# Nanobody substitutions against PhoB

The target is the phosphate regulon transcriptional regulatory protein PhoB from Blautia producta.

Target sequence: MTVYVKERKVMKGEEELILKPMEFDCLMLFIKNKNIALTREQILNELWGIQFEGETRTVDVHVARIRKKLGWQEMIRTVPRIGYRLEAEK

Starting nanobody, numbered sequentially along the chain: QVQLQESGGGLVQAGGSLRLSCAASGNIDSIFWMGWYRQAPGKEREFVAAIYISGRTRYADSVKGRFTISRDNAKNTVYLQMNSLKPEDTAVYYCASGSGSYWGQGTQVTVSS

Predicted starting complex, target first:
Amino acid sequence: MTVYVKERKVMKGEEELILKPMEFDCLMLFIKNKNIALTREQILNELWGIQFEGETRTVDVHVARIRKKLGWQEMIRTVPRIGYRLEAEK
Amino acid sequence: QVQLQESGGGLVQAGGSLRLSCAASGNIDSIFWMGWYRQAPGKEREFVAAIYISGRTRYADSVKGRFTISRDNAKNTVYLQMNSLKPEDTAVYYCASGSGSYWGQGTQVTVSS
Repeated sequence: MTVYVKERKVMKGEEELILKPMEFDCLMLFIKNKNIALTREQILNELWGIQFEGETRTVDVHVARIRKKLGWQEMIRTVPRIGYRLEAEK
Repeated sequence: QVQLQESGGGLVQAGGSLRLSCAASGNIDSIFWMGWYRQAPGKEREFVAAIYISGRTRYADSVKGRFTISRDNAKNTVYLQMNSLKPEDTAVYYCASGSGSYWGQGTQVTVSS
């Protein structure tokens, strides 16, 4: 899988995986923080900003979409009572 | 590190307009949104508006229809156009980015009746 940051494009082989703008940004946040557990609040604050009144499940929905679209159910791990972690080789 | 520099504050009569600017510099590739918060004397800092890297915008209910946030990507500068200003809009306006770790120094906006 290849991520083209300037083009905001994700390729799996020859197939382009279509991410909504915030899904792409959420993926980028995880990639920049690979192997680090991020709380739902941290993810909200980084992607939507402080005092965002949207539901905390906004994070869960975006993670679920990324997992499904990329087939990353095993790569993005739920960290119980904390949030999520992308597990990847350095 | 990201540095944020606000400008454009001042004194204006109720019903008037101002445009605030916030220029970002430093490690700007790591930020997903820029926005504005404000703090009136004796009150908590509150959200005003944000613009996301995608171009999507968000506004506090108290400013919808009166304020417009925009971005000039070439200059890494965000603007807040404030129209139909009210005395209740009097505050120090802060530019913000990231998880709230990057703040400008603030610019005073005073709206007289």

All structures here are computed models, so every effect on binding is a prediction, not a measurement.

## 1. S54N/S99R

The starting nanobody is our first reference. Its S54, in CDR2, rests against target P21, while S99, in CDR3, hydrogen-bonds to target E46. What happens with S54N/S99R?

Prediction: Binding is much weaker. The mutant cannot be placed reliably on the target. Either larger side chain might crowd its site.

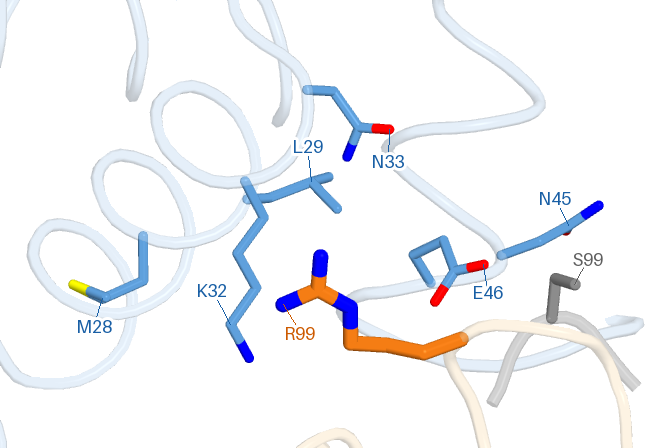
S99R overlaid on the earlier pose near target L29, N33 and E46, with the old side chain gray, the new orange and target residues blue. The close-ups each come from a single predicted structure, whose polar contacts are dashed; the text follows the consensus of the predictions, so the two can differ.

## 2. S54T/R58M

Binder S54 touches target P21, and R58, also in CDR2, hydrogen-bonds to the target's W48 backbone and contacts its F52. How does S54T/R58M fare?

Prediction: It is far inferior by the score, and its placement is uncertain. Methionine cannot donate arginine's hydrogen bond, and threonine adds a branch; either could matter.

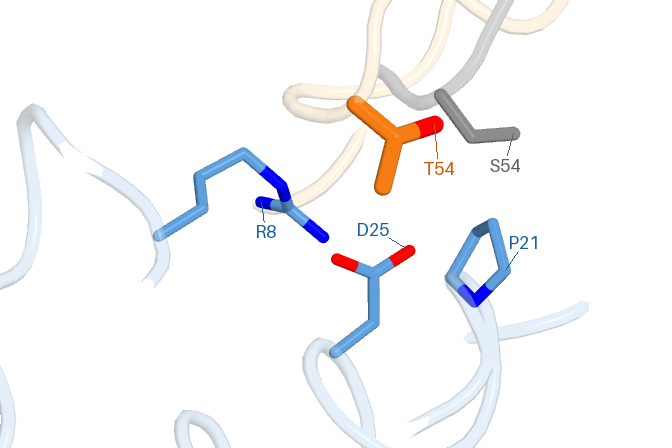
S54T beside target R8, P21 and D25.

## 3. F32M/S99Q

In CDR1, F32 lies against target D25, M28, L29 and L47, while binder S99 bonds to target E46. What does F32M/S99Q do?

Prediction: Binding is stronger, and this mutant becomes the reference. Binder M32 trades target L47 for K32. Binder Q99 touches target L29, hydrogen-bonds to target N33, and bonds through its backbone to target E46. Methionine's flexibility and glutamine's reach may both suit this helical surface, but their contributions cannot be separated.

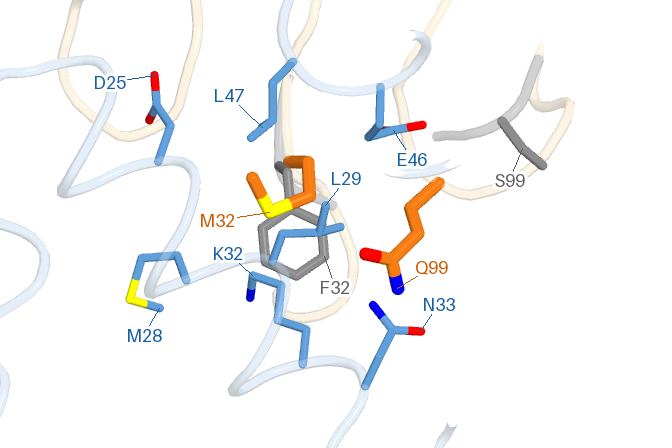
F32M/S99Q near target L29, K32, N33 and E46, with the old binder overlaid on the new pose.

## 4. S30T

S30, in CDR1, only grazes target K32. Does S30T make a difference?

Prediction: Binding is essentially unchanged, so the reference stands. Threonine makes the same glancing contact, suggesting that its extra methyl has little to meet.

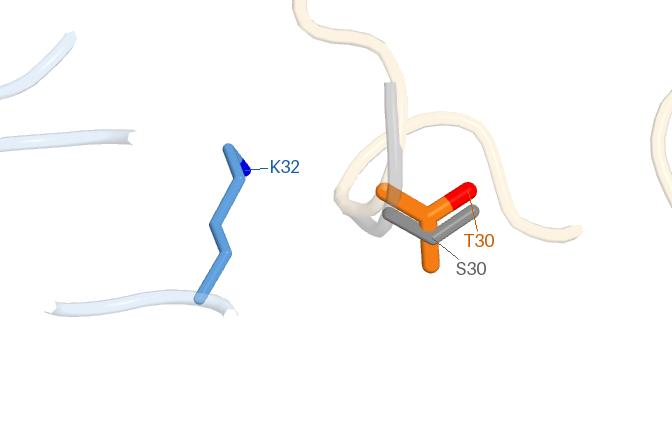
S30T beside target K32.

## 5. M32Y/S54D

Binder M32 contacts target D25, M28, L29 and K32. In this reference, S54 hydrogen-bonds to target R8, P21 and D25 and touches F24. How will M32Y/S54D compare?

Prediction: A large loss follows, without a dependable model of the complex. Aspartate may be repelled by target D25, and tyrosine may be too bulky.

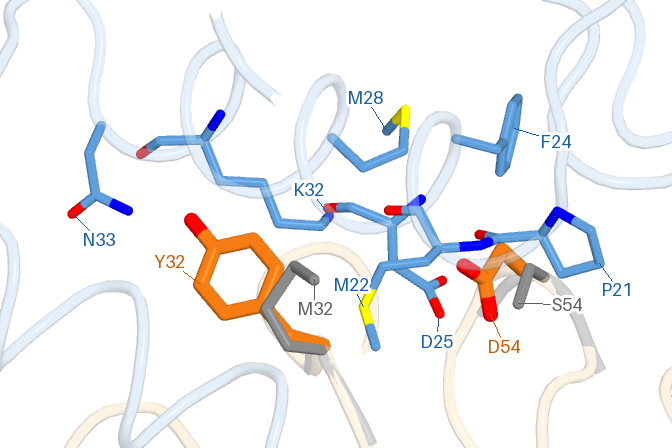
M32Y/S54D overlaid on the earlier pose near target P21, D25, M28 and K32.

## 6. G98E

G98, in CDR3, just brushes target E46. What follows from G98E?

Prediction: The mutant is inferior by the score. E98 forms a salt bridge with target K32 but sits near the like charge of target E46. Binder D29 and R58 lose hydrogen bonds, and I53 shifts from target K32 to V5. Repulsion and rearrangement probably outweigh the salt bridge.

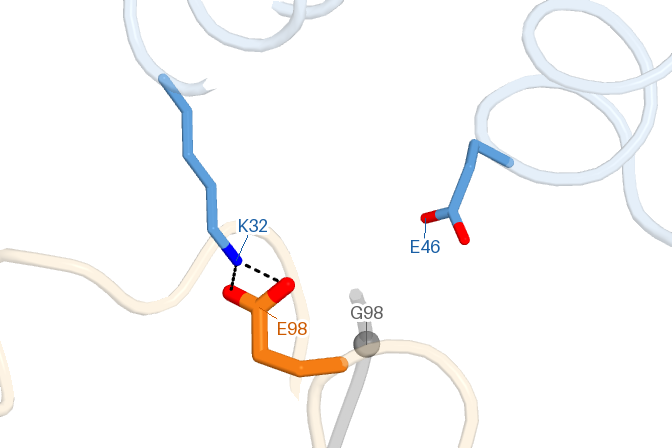
G98E with target K32 and E46.

## 7. Y52F

Binder Y52, in CDR2, contacts target D25 and L47 and hydrogen-bonds to the L47 backbone. What happens when Y52F removes its hydroxyl?

Prediction: There is a gain, and Y52F joins the reference. The ring now lies against target L47 and W48. Binder W33 adds a hydrogen bond to the target's N45 backbone and contacts with its E46 and G49, although binder M32 and Q99 give up some interactions. A wholly nonpolar ring seems to fit this hydrophobic patch better, even at the price of a hydrogen bond.

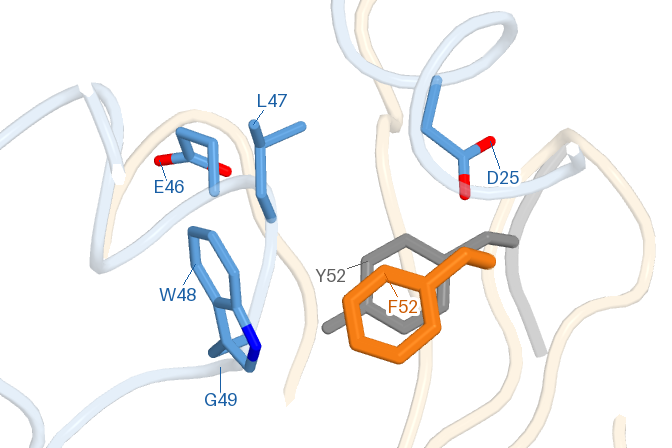
Y52F near target D25, L47 and W48.

## 8. D29S/R58K

D29, in CDR1, bonds through its backbone to target K32. Binder R58 bonds to the target's W48 backbone and lies against its W48 and F52. Where does D29S/R58K leave us?

Prediction: Binding is far weaker. Both hydrogen bonds survive, but K58 lacks the aromatic contacts, and binder W33 and Y37 lose their bonds to the target backbone. Arginine's flat guanidinium may suit aromatic neighbors better than lysine's amine does, though removing D29's charge could also contribute.

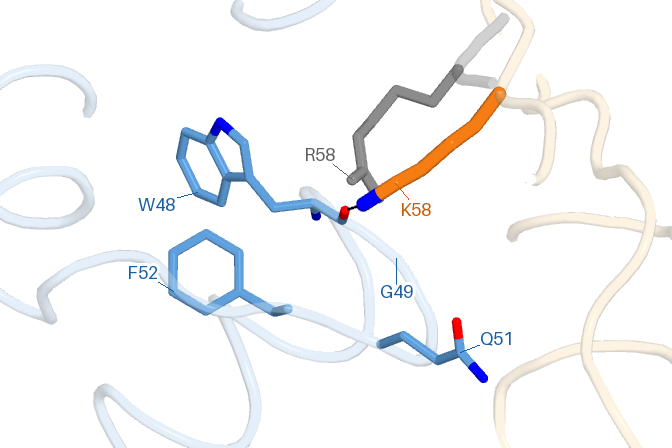
R58K near target W48 and F52.

## 9. R56T/Q99K

R56, in CDR2, forms a salt bridge with target D25, touches P21 and M22, and bonds to the L47 backbone. Binder Q99 contacts target L29 and E46 and bonds to N33. What about R56T/Q99K?

Prediction: The loss is large, and no trustworthy pose emerges. Threonine lacks arginine's reach and charge, while lysine may not reproduce glutamine's hydrogen bonding.

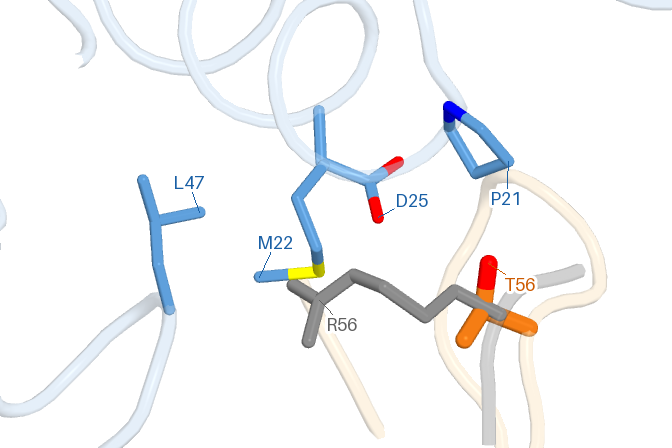
R56T near target P21, M22, D25 and L47.

## 10. F52M/R58F

Binder F52 meets target L47 and W48, while binder R58 bonds to target W48 and touches the target's own F52. How does F52M/R58F perform?

Prediction: It proves far inferior by the score, with an unresolved binding mode. Position 52 loses its ring and position 58 its hydrogen-bond donor, which hydrophobicity alone may not replace.

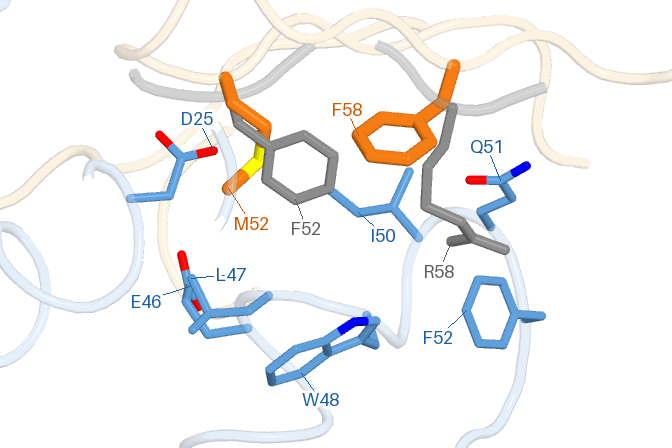
F52M/R58F near target L47, W48 and F52.

## 11. I53L/S101T

I53, in CDR2, contacts target M28 and K32, and S101, in CDR3, skims target I50. What comes of I53L/S101T?

Prediction: The mutant is superior by the score, and both substitutions enter the reference. L53 retains only the target M28 contact, and T101 remains marginal. The contacts do not explain the gain, and neither substitution can be credited alone.

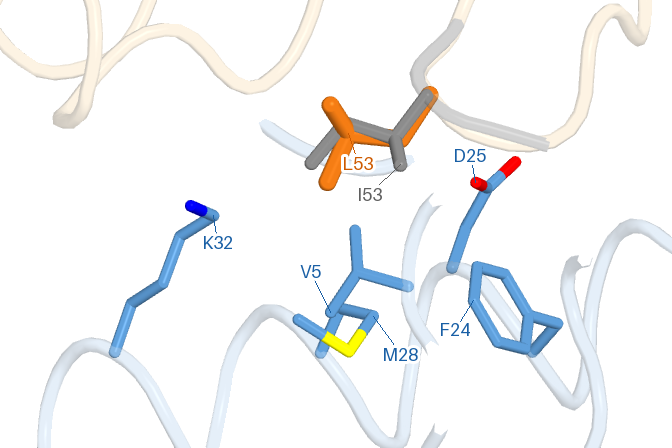
I53L near target M28 and K32.

## 12. R56P

Binder R56 still links target P21, M22, D25 and L47. What is the effect of R56P?

Prediction: Binding weakens sharply, and the nanobody has no convincing placement. This single substitution shows that position 56 is sensitive. Losing the salt bridge and hydrogen bond is a likely cause, though proline may also distort CDR2.

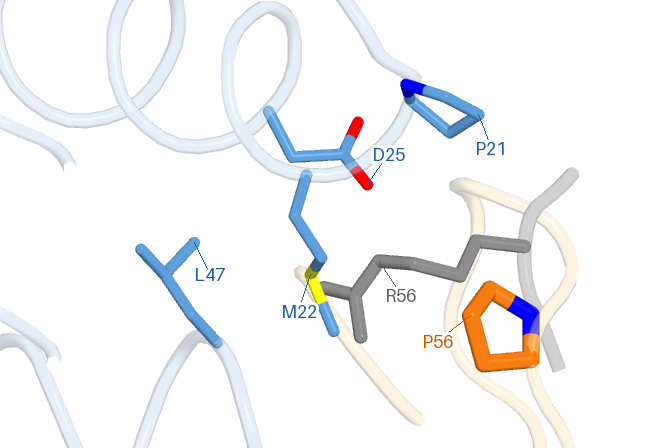
R56P near target P21, M22, D25 and L47.

## 13. M32F/F52Y

Binder M32 now touches target D25, L29, K32 and E46, and binder F52 meets target L47 and W48. What if M32F/F52Y restores both starting residues?

Prediction: The result is a large loss. Binder F32 resumes its original contacts, but Y52 makes only faint ones. Binder W33 loses packing with target E46 and I50, and binder Y37 with target Q51. As in mutant 7, the hydroxyl may hinder a close fit, although F32 could share responsibility.

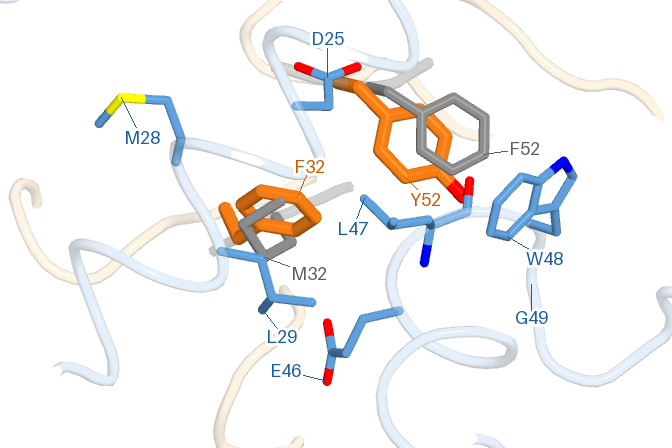
M32F/F52Y near target D25, L29, L47 and W48.

## 14. D29E/S54R

Binder D29 bonds through its backbone to target K32, and S54 bonds to target R8, P21 and D25. How does the complex respond to D29E/S54R?

Prediction: Binding is much weaker, with no reliable pose. Every replacement tried at 54 is larger than serine, suggesting tight space, but each comes with a second substitution.

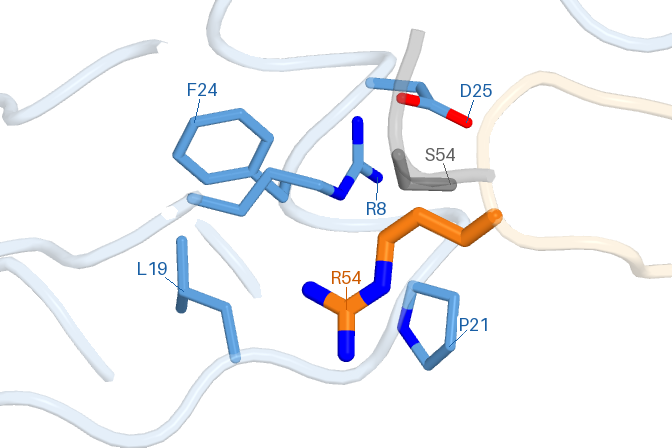
S54R near target R8, P21 and D25.

## 15. L53P/R56S

Binder L53 rests on target M28, while R56 pairs with target D25 and reaches P21, M22 and L47. What should we expect of L53P/R56S?

Prediction: The mutant is far inferior by the score and cannot be positioned with confidence. Serine cannot form the salt bridge, and proline may constrain the loop unfavorably.

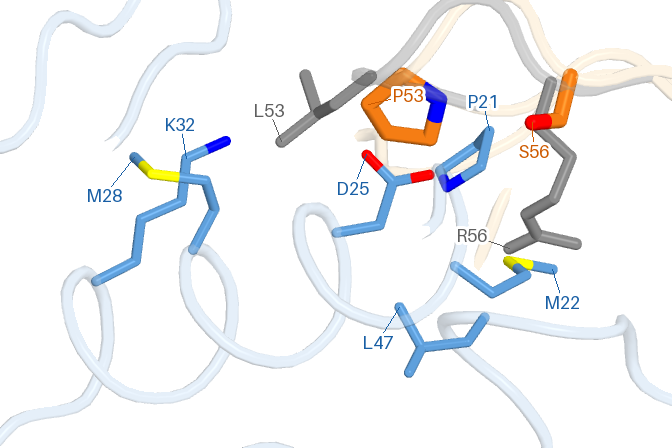
L53P/R56S near target P21, D25, M28 and L47.

## 16. F52L/T101S

Binder F52 sits against target L47 and W48, and T101 lightly touches target I50. What does F52L/T101S bring?

Prediction: It brings a large loss and an uncertain pose. Leucine, like methionine, may not replace a flat ring, though the change at 101 is not ruled out.

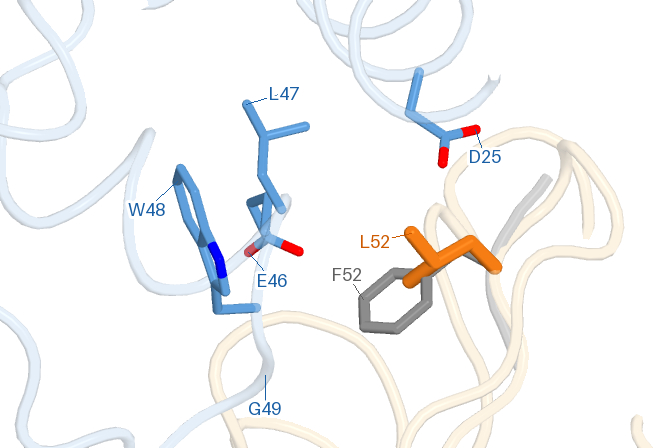
F52L overlaid on the earlier pose near target L47 and W48.

## 17. W33Q/R56K

W33, in CDR1, hydrogen-bonds to target E46 and the N45 backbone and lies along E46, G49 and I50. Binder R56 forms its salt bridge with target D25. How does W33Q/R56K compare?

Prediction: Binding is far weaker, and no dependable complex appears. Glutamine lacks tryptophan's broad surface, while lysine keeps arginine's charge but not its hydrogen-bonding geometry. Either could be responsible.

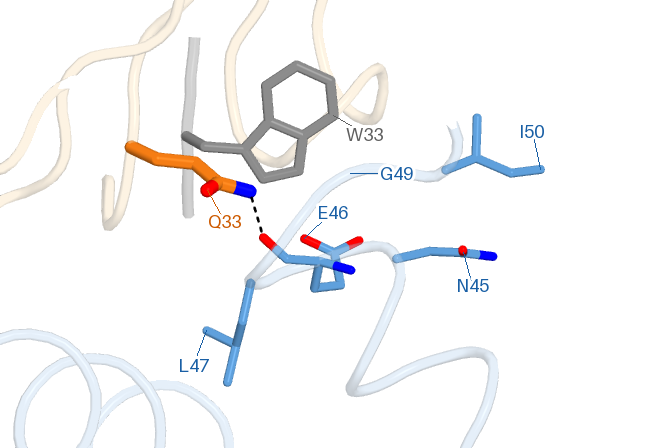
W33Q near target N45, E46, G49 and I50.

## What the predictions favor

The best design is mutant 11, carrying F32M/Y52F/I53L/S99Q/S101T. Its interface is modeled confidently, and its predicted binding is much stronger than the starting nanobody's.

Final sequence: QVQLQESGGGLVQAGGSLRLSCAASGNIDSIMWMGWYRQAPGKEREFVAAIFLSGRTRYADSVKGRFTISRDNAKNTVYLQMNSLKPEDTAVYYCASGQGTYWGQGTQVTVSS

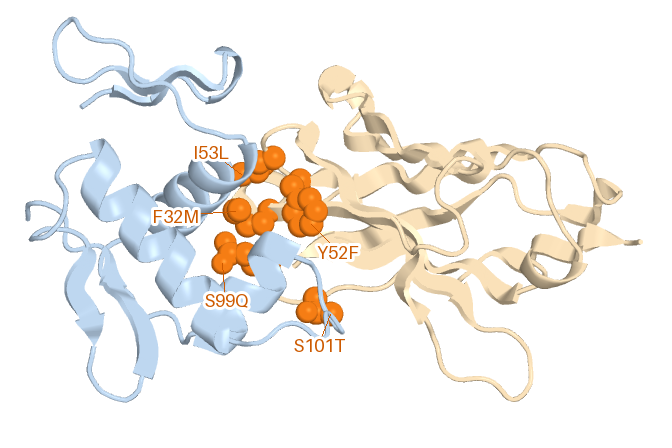
The final complex, with the target pale blue, the binder pale orange and side chains that differ from the start as orange spheres.

The predictions favor a CDR2 with phenylalanine at 52 against target L47 and W48, a small serine at 54 beside target P21 and D25, and arginines at 56, pairing with target D25, and 58, against target W48 and F52. Binder W33 and framework Y37 hold the target stretch from N45 to Q51 through packing and hydrogen bonds. Along the target helix, the favored combination is flexible M32, nonpolar L53 and neutral, polar Q99, with T101 at the edge of the interface.

Single substitutions argue against a hydroxyl on the ring at binder position 52, proline at 56 and glutamate at 98. Paired substitutions suggest, less firmly, avoiding larger residues at 54, nonaromatic residues at 52, and replacements for W33, R56 or R58.